User: The target is chloroplastic protein CutA from Arabidopsis thaliana, and the binder is an antibody Fv.

Target sequence: MEESSKTVPSIVVYVTVPNREAGKKLANSIVQEKLAACVNIVPGIESVYEWEGKVQSDSEELLIIKTRQSLLEPLTEHVNANHEYDVPEVIALPITGGSDKYLEWLKNSTRN

Starting binder: VH: QVQLVQSGAEVKKPGASVKVSCKASGYSFIRYGIHWVRQAPGQGLEWMGRIKIRLGTAKYAPRLQDRVTMTRDTSTSTVYMELSSLRSEDTAVYYCARRGEFNDFYWGQGTTVTVSS VL: DVVMTQSPLSLPVTLGQPASISCKSSQSLVAASGDTYLNWFQQRPGQSPRRLIYEASNRDSGVPDRFSGSGSGTDFTLKISRVEAEDVGVYYCMQGLPGLLTFGQGTRLEIK

Predicted structure:
Amino acid sequence: MEESSKTVPSIVVYVTVPNREAGKKLANSIVQEKLAACVNIVPGIESVYEWEGKVQSDSEELLIIKTRQSLLEPLTEHVNANHEYDVPEVIALPITGGSDKYLEWLKNSTRN
Amino acid sequence: QVQLVQSGAEVKKPGASVKVSCKASGYSFIRYGIHWVRQAPGQGLEWMGRIKIRLGTAKYAPRLQDRVTMTRDTSTSTVYMELSSLRSEDTAVYYCARRGEFNDFYWGQGTTVTVSS
Amino acid sequence: DVVMTQSPLSLPVTLGQPASISCKSSQSLVAASGDTYLNWFQQRPGQSPRRLIYEASNRDSGVPDRFSGSGSGTDFTLKISRVEAEDVGVYYCMQGLPGLLTFGQGTRLEIK
């Protein structure tokens, strides 16, 4: 075995983007930099929030990013630097399990 | 479509202040920062700073930090840049710009500020 | 303070010939994320700057393929393989390290 483990601690990261074109460009760059194994682009989300005492709503798209836990910091840096929003949404959830073959592929598709 | 419309040309004397406005439309104002860049006649581009709209916080180029202030009015979707203690070297076209992906920009039309005695 | 130094500052070129513009930064523009925070802009007289290259080597949409960017760390190059009349203008490199942006002095490209 080239390493002691076939899988590594993994996470799902949510990032919202204003539209499909923005989502594609950011997703492509994330995968090209090997900061994630896969990015799903989910269209048609509606974001509801309060601003200055009023409930606001706008349309966005969601990036679902699958990567190693150890890459959260450089991934967050990449998104903050290249996202057009001044405070992009970047939040992570642990992957508590999954198929061994998929998680092994995730490890092999991302940088150490 | 992103639009940034700036206030008109200004002529000022040395020692005065100028406040340039930049009215934004065509996008969600609070999600994007606004940068200011100036260009003196025959000279290159100089980044002055940026303001984050939701937070109302700004960061300034060190060379201008003591003289520049950036503010916003979310009710009118307008950003302001004020430069104090004007000198003849401050004669320039002043641009506001909304940040795009990978540090691209959507530029306003520019505001000419002339500082002369 | 990151200092961006361009050379040459004036670049007369014969139509159809190649052109090359150098940009050097006072510190590395490579982040832990793997991003290289170097963009190239073109400015025609009386116009706003137009981005040509982002992240050192990625050509922006609608930019002719005769433009290419290269380099890493502190040394960067913009090349035009065959200069056309429409390429006249001033070219700027810009560093985008988190917190501050800095432009190079500009390189004026002219047809001789």

Where is the site?

Reply: It spans helical target residues, including K25, E33 and E77 to N82, the loop from H83 to D86, and strand residues Y49, W51, D58 and E60. Numbering is sequential along each chain. All structures and binding effects here are computed predictions, not laboratory measurements.

User: Does the binder bind better with K to R at heavy-chain position 52?

Reply: Yes, slightly better in the prediction, making this the current lead. Lysine rests against target D86. Arginine keeps that contact and adds a salt bridge, which may outweigh the loss of a neighboring backbone hydrogen bond.

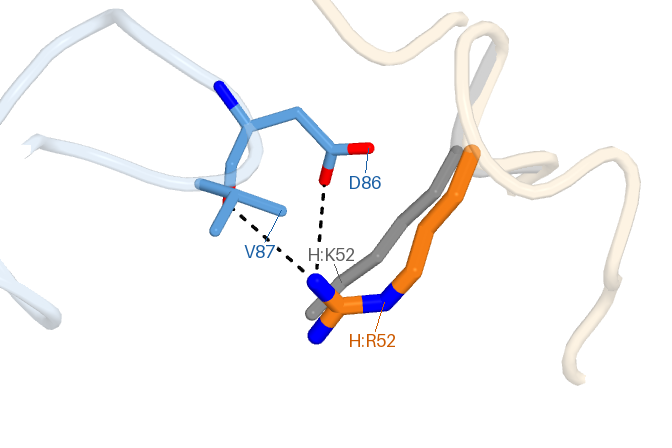
Heavy-chain K to R at position 52 near target D86 and V87, with the old side chain gray, the new one orange and target residues blue. Here and below, any dashes link polar atoms that lie close in one sampled model; a bond that most other predictions lack is treated as absent in the text.

User: Is binding tighter or looser with R to K at heavy-chain position 31 and A to N at light-chain position 31?

Reply: Neither; predicted binding is similar, so the current lead stays. Lysine preserves arginine's salt bridges to target D58 and E60. Asparagine makes fuller contact with target E77 than alanine, without evident benefit.

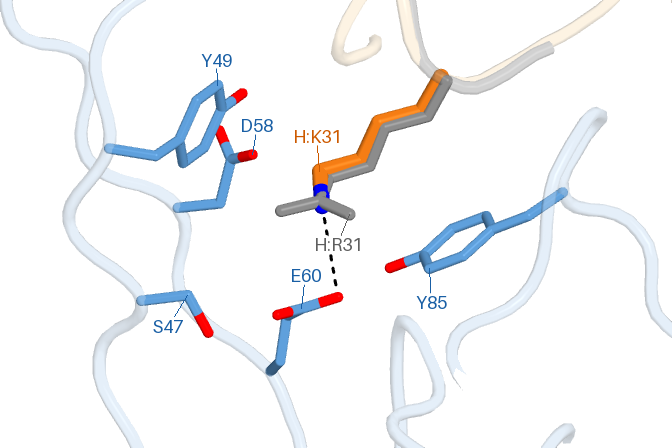
Heavy-chain R to K at position 31, with target Y49, D58, E60 and Y85.

User: Do we lose affinity with R to L at heavy-chain position 99 and Y to D at light-chain position 37?

Reply: Yes, predicted affinity falls. Leucine touches target E84 but cannot make arginine's hydrogen bonds to the target backbone at N80, A81 and H83. Aspartate loses tyrosine's contact with target A81. Either loss could matter.

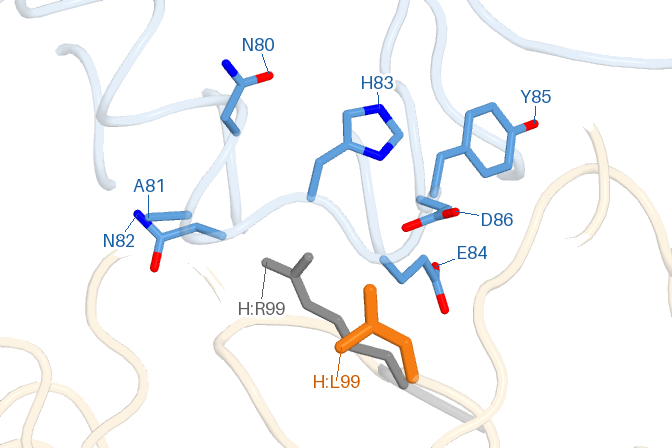
Heavy-chain R to L at position 99, with target N80 through D86.

User: How does binding shift with D to A at light-chain position 35 and G to Y at light-chain position 96?

Reply: It is predicted to strengthen, and both changes join the current lead. Alanine gives up hydrogen bonds to target H78 and N82, but removes a negative charge beside target E33, which it now touches and bonds through its backbone. Unlike glycine, tyrosine reaches target A81 and N82, hydrogen bonding to the latter. Reduced repulsion and added contact may both help.

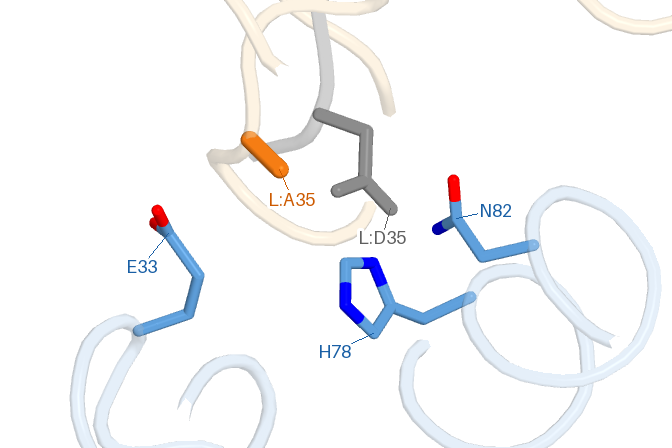
Light-chain D to A at position 35, with target E33, H78 and N82.

User: Is binding better with heavy-chain G to D at position 56 and R to K at position 99, plus light-chain A to T at position 31?

Reply: No, it is predicted to be worse. Of arginine's backbone partners on the target, lysine keeps only H83, a possible cause. Threonine gains a hydrogen bond to target E77, while heavy-chain position 56 still makes no lasting contact.

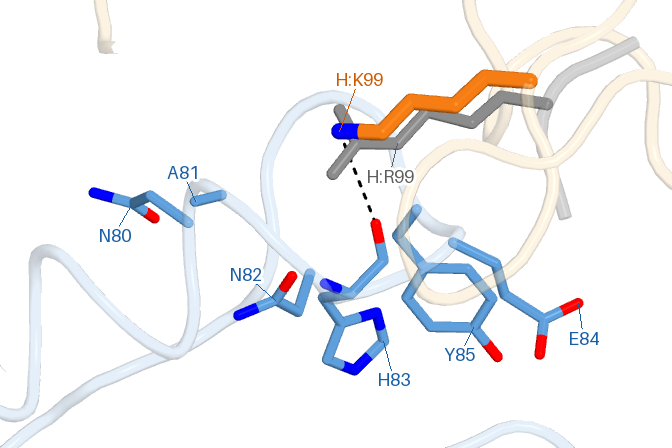
Heavy-chain R to K at position 99, with target N80 through Y85.

User: Does R to S at heavy-chain position 52 tighten or loosen binding?

Reply: Neither; modelled binding is about level, and arginine stays. Serine replaces the salt bridge to target D86 with a hydrogen bond, suggesting that positive charge is dispensable here.

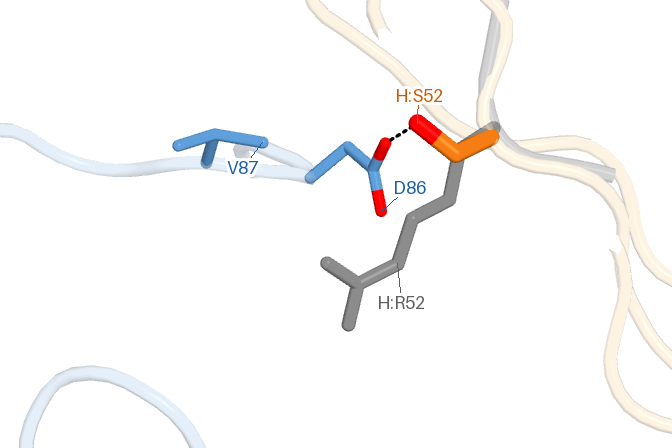
Heavy-chain R to S at position 52, with target D86 and V87.

User: Do we lose affinity with heavy-chain R to K at position 99, plus light-chain A to N at position 35 and Y to N at position 96?

Reply: Yes, computed affinity drops. Lysine again misses the target backbone at N80 and A81. Light-chain N35 trades target E33 for hydrogen bonds to H78 and N82, while light-chain N96 loses tyrosine's hold on target A81 and N82. The trial cannot separate these effects.

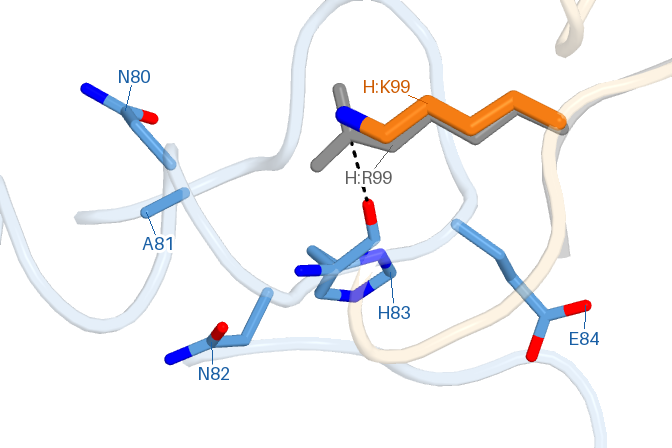
Heavy-chain R to K at position 99, with target N80 through E84.

User: How does binding shift with heavy-chain R to L at position 99 and N to I at position 103, plus light-chain S to N at position 61?

Reply: Little shift is predicted, so none is kept. Both heavy-chain changes remove hydrogen bonds to the target backbone, while light-chain N61 gains one to target E21. Compensation is possible, but the contacts do not clearly explain why losing arginine is tolerated here.

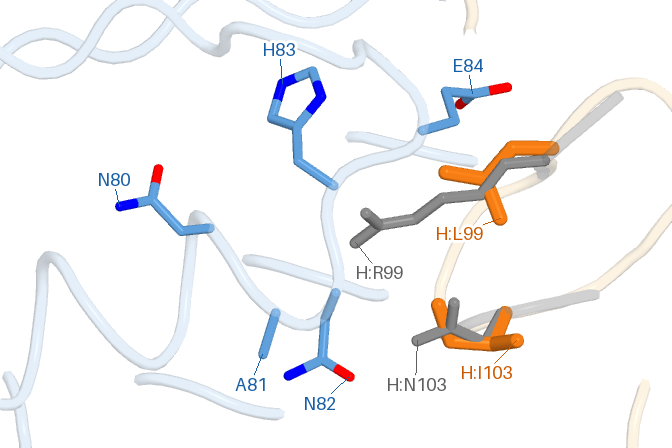
Heavy-chain R to L at position 99 and N to I at position 103, with target N80 through E84.

User: Does it bind better with I to T at heavy-chain position 30?

Reply: No, about the same by prediction, and the current lead stands. Both side chains lie against target W51, so the smaller, more polar threonine seems sufficient.

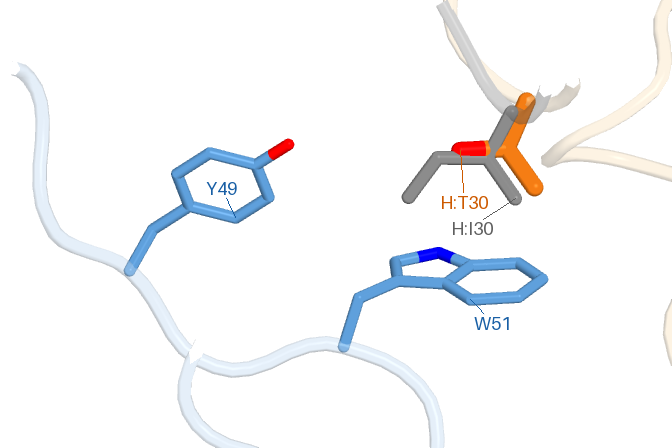
Heavy-chain I to T at position 30, with target Y49 and W51.

User: Is binding tighter or looser with R to W at heavy-chain position 52 and Y to N at light-chain position 96?

Reply: Far looser, as modelled. Tryptophan still touches target D86 but exchanges the salt bridge for a hydrogen bond to its backbone. Asparagine only grazes target A81 and N82, where tyrosine sits snugly. Disturbing both patches may explain the large drop.

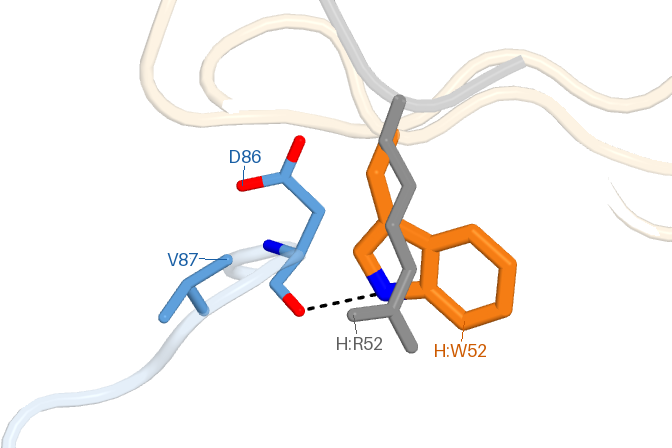
Heavy-chain R to W at position 52, with target D86 and V87.

User: Does R to Y at heavy-chain position 99 cost affinity?

Reply: Yes, predicted affinity falls sharply. Tyrosine lies against target H83 and E84 and bonds to the A81 backbone, but loses the bonds to N80 and H83. A rigid ring probably suits this helix end poorly, whereas arginine can reach several backbone carbonyls.

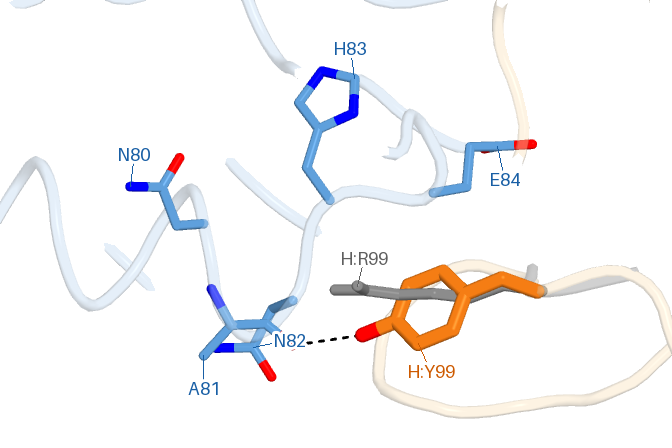
Heavy-chain R to Y at position 99, with target N80 through E84.

User: How does binding respond to I to P at heavy-chain position 30?

Reply: It is expected to hold steady, leaving the current lead in place. Proline touches target W51 as isoleucine does, again suggesting a tolerant position.

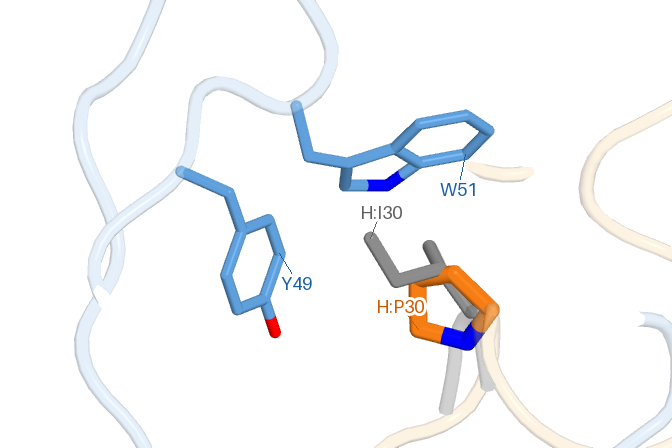
Heavy-chain I to P at position 30, with target Y49 and W51.

User: Is binding better with A to K at light-chain position 31?

Reply: No, slightly worse in the prediction. Lysine contacts target E77 more fully than alanine but forms no salt bridge. Light-chain S33 and Y37 lose hydrogen bonds to target H78 and E77 respectively, which may account for the dip.

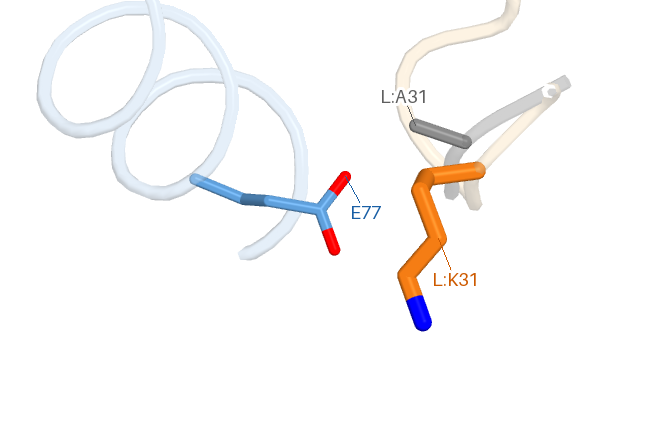
Light-chain A to K at position 31, with target E77.

User: Is binding tighter or looser with Y to L at heavy-chain position 32 and E to W at light-chain position 55?

Reply: Computed binding is about equal, and neither is kept. Leucine loses tyrosine's packing against target E84 and Y85. Tryptophan gives up a hydrogen bond to target S29, but removes a like charge near E33 and spreads across target S29, E33, H78 and N82. Gains and losses may cancel.

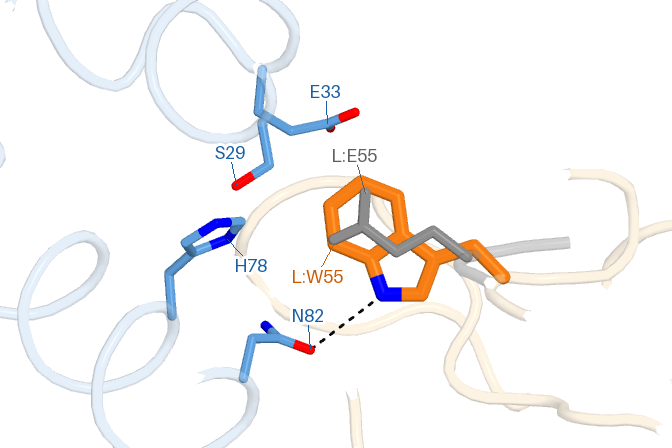
Light-chain E to W at position 55, with target S29, E33, H78 and N82.

User: Do we lose affinity with heavy-chain F to W at position 102, plus light-chain Y to N at position 37 and Y to G at position 96?

Reply: Yes, modelled affinity declines. Tryptophan retains phenylalanine's contacts and adds a hydrogen bond to target N82. The light-chain tyrosines' contacts with target E77, H78, A81 and N82 largely vanish, making their removal the likelier cause, though it is not isolated.

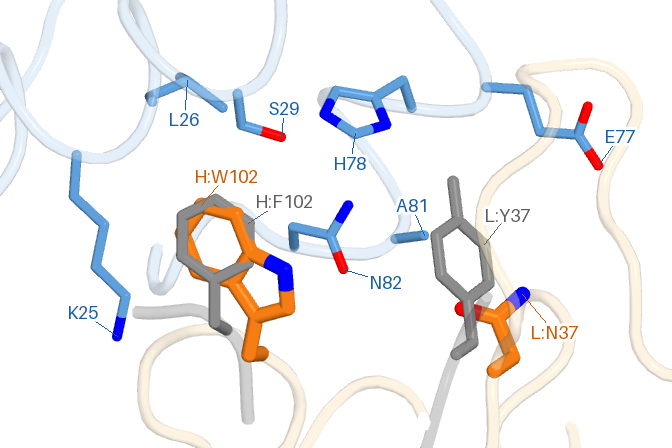
Heavy-chain F to W at position 102 and light-chain Y to N at position 37, with target K25, L26, S29, E77, H78, A81 and N82.

User: How does binding shift with heavy-chain I to T at position 30, E to V at position 101 and N to L at position 103?

Reply: It is predicted to strengthen, and this becomes the current lead. Valine gives up a salt bridge to target K25, but touches target A22 and removes a negative charge near E84. Leucine loses a hydrogen bond to the target A81 backbone. Threonine still touches target W51 and is neutral alone, so the gain probably involves one or both of the other changes.

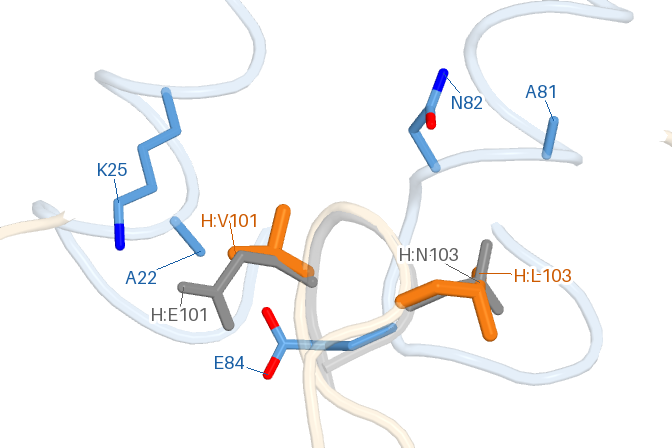
Heavy-chain E to V at position 101 and N to L at position 103, with target A22, K25, A81, N82 and E84.

User: Which design is best overall?

Reply: The current lead, which is predicted to bind far better than the start, with a confidently modelled interface. It carries heavy-chain T30, R52, V101 and L103, and light-chain A35 and Y96.

Its sequence: VH: QVQLVQSGAEVKKPGASVKVSCKASGYSFTRYGIHWVRQAPGQGLEWMGRIRIRLGTAKYAPRLQDRVTMTRDTSTSTVYMELSSLRSEDTAVYYCARRGVFLDFYWGQGTTVTVSS VL: DVVMTQSPLSLPVTLGQPASISCKSSQSLVAASGATYLNWFQQRPGQSPRRLIYEASNRDSGVPDRFSGSGSGTDFTLKISRVEAEDVGVYYCMQYLPGLLTFGQGTRLEIK

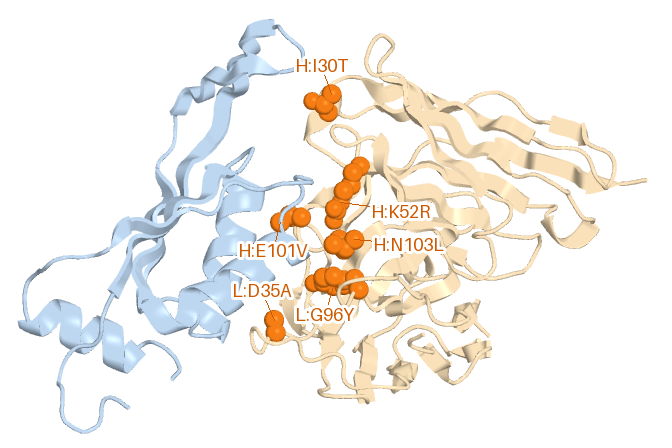
The whole final complex, with the target pale blue, the binder pale orange and side chains that differ from the start as orange spheres.

User: What does this target want from a binder?

Reply: On the heavy chain, the predictions favor a positive residue at 31 for target D58 and E60, arginine or serine at 52 for target D86, and arginine at 99 for the target backbone at N80, A81 and H83. Heavy-chain R98 pairs with target E84, and an aromatic ring at heavy-chain 102 lies against target K25, L26, S29 and N82, though no trial removes either. Heavy-chain position 30 accepts isoleucine, threonine or proline.

On the light chain, they favor tyrosines at 37 and 96 against the target helix from E77 to N82. They also favor small, uncharged residues at light-chain 35 and heavy-chain 101 over acids close to target E33 and E84. These preferences rest on combined changes.

The predictions argue against tyrosine at heavy-chain 99 and, mildly, lysine at light-chain 31. Lysine or leucine at heavy-chain 99 is risky, although one combination with leucine holds level.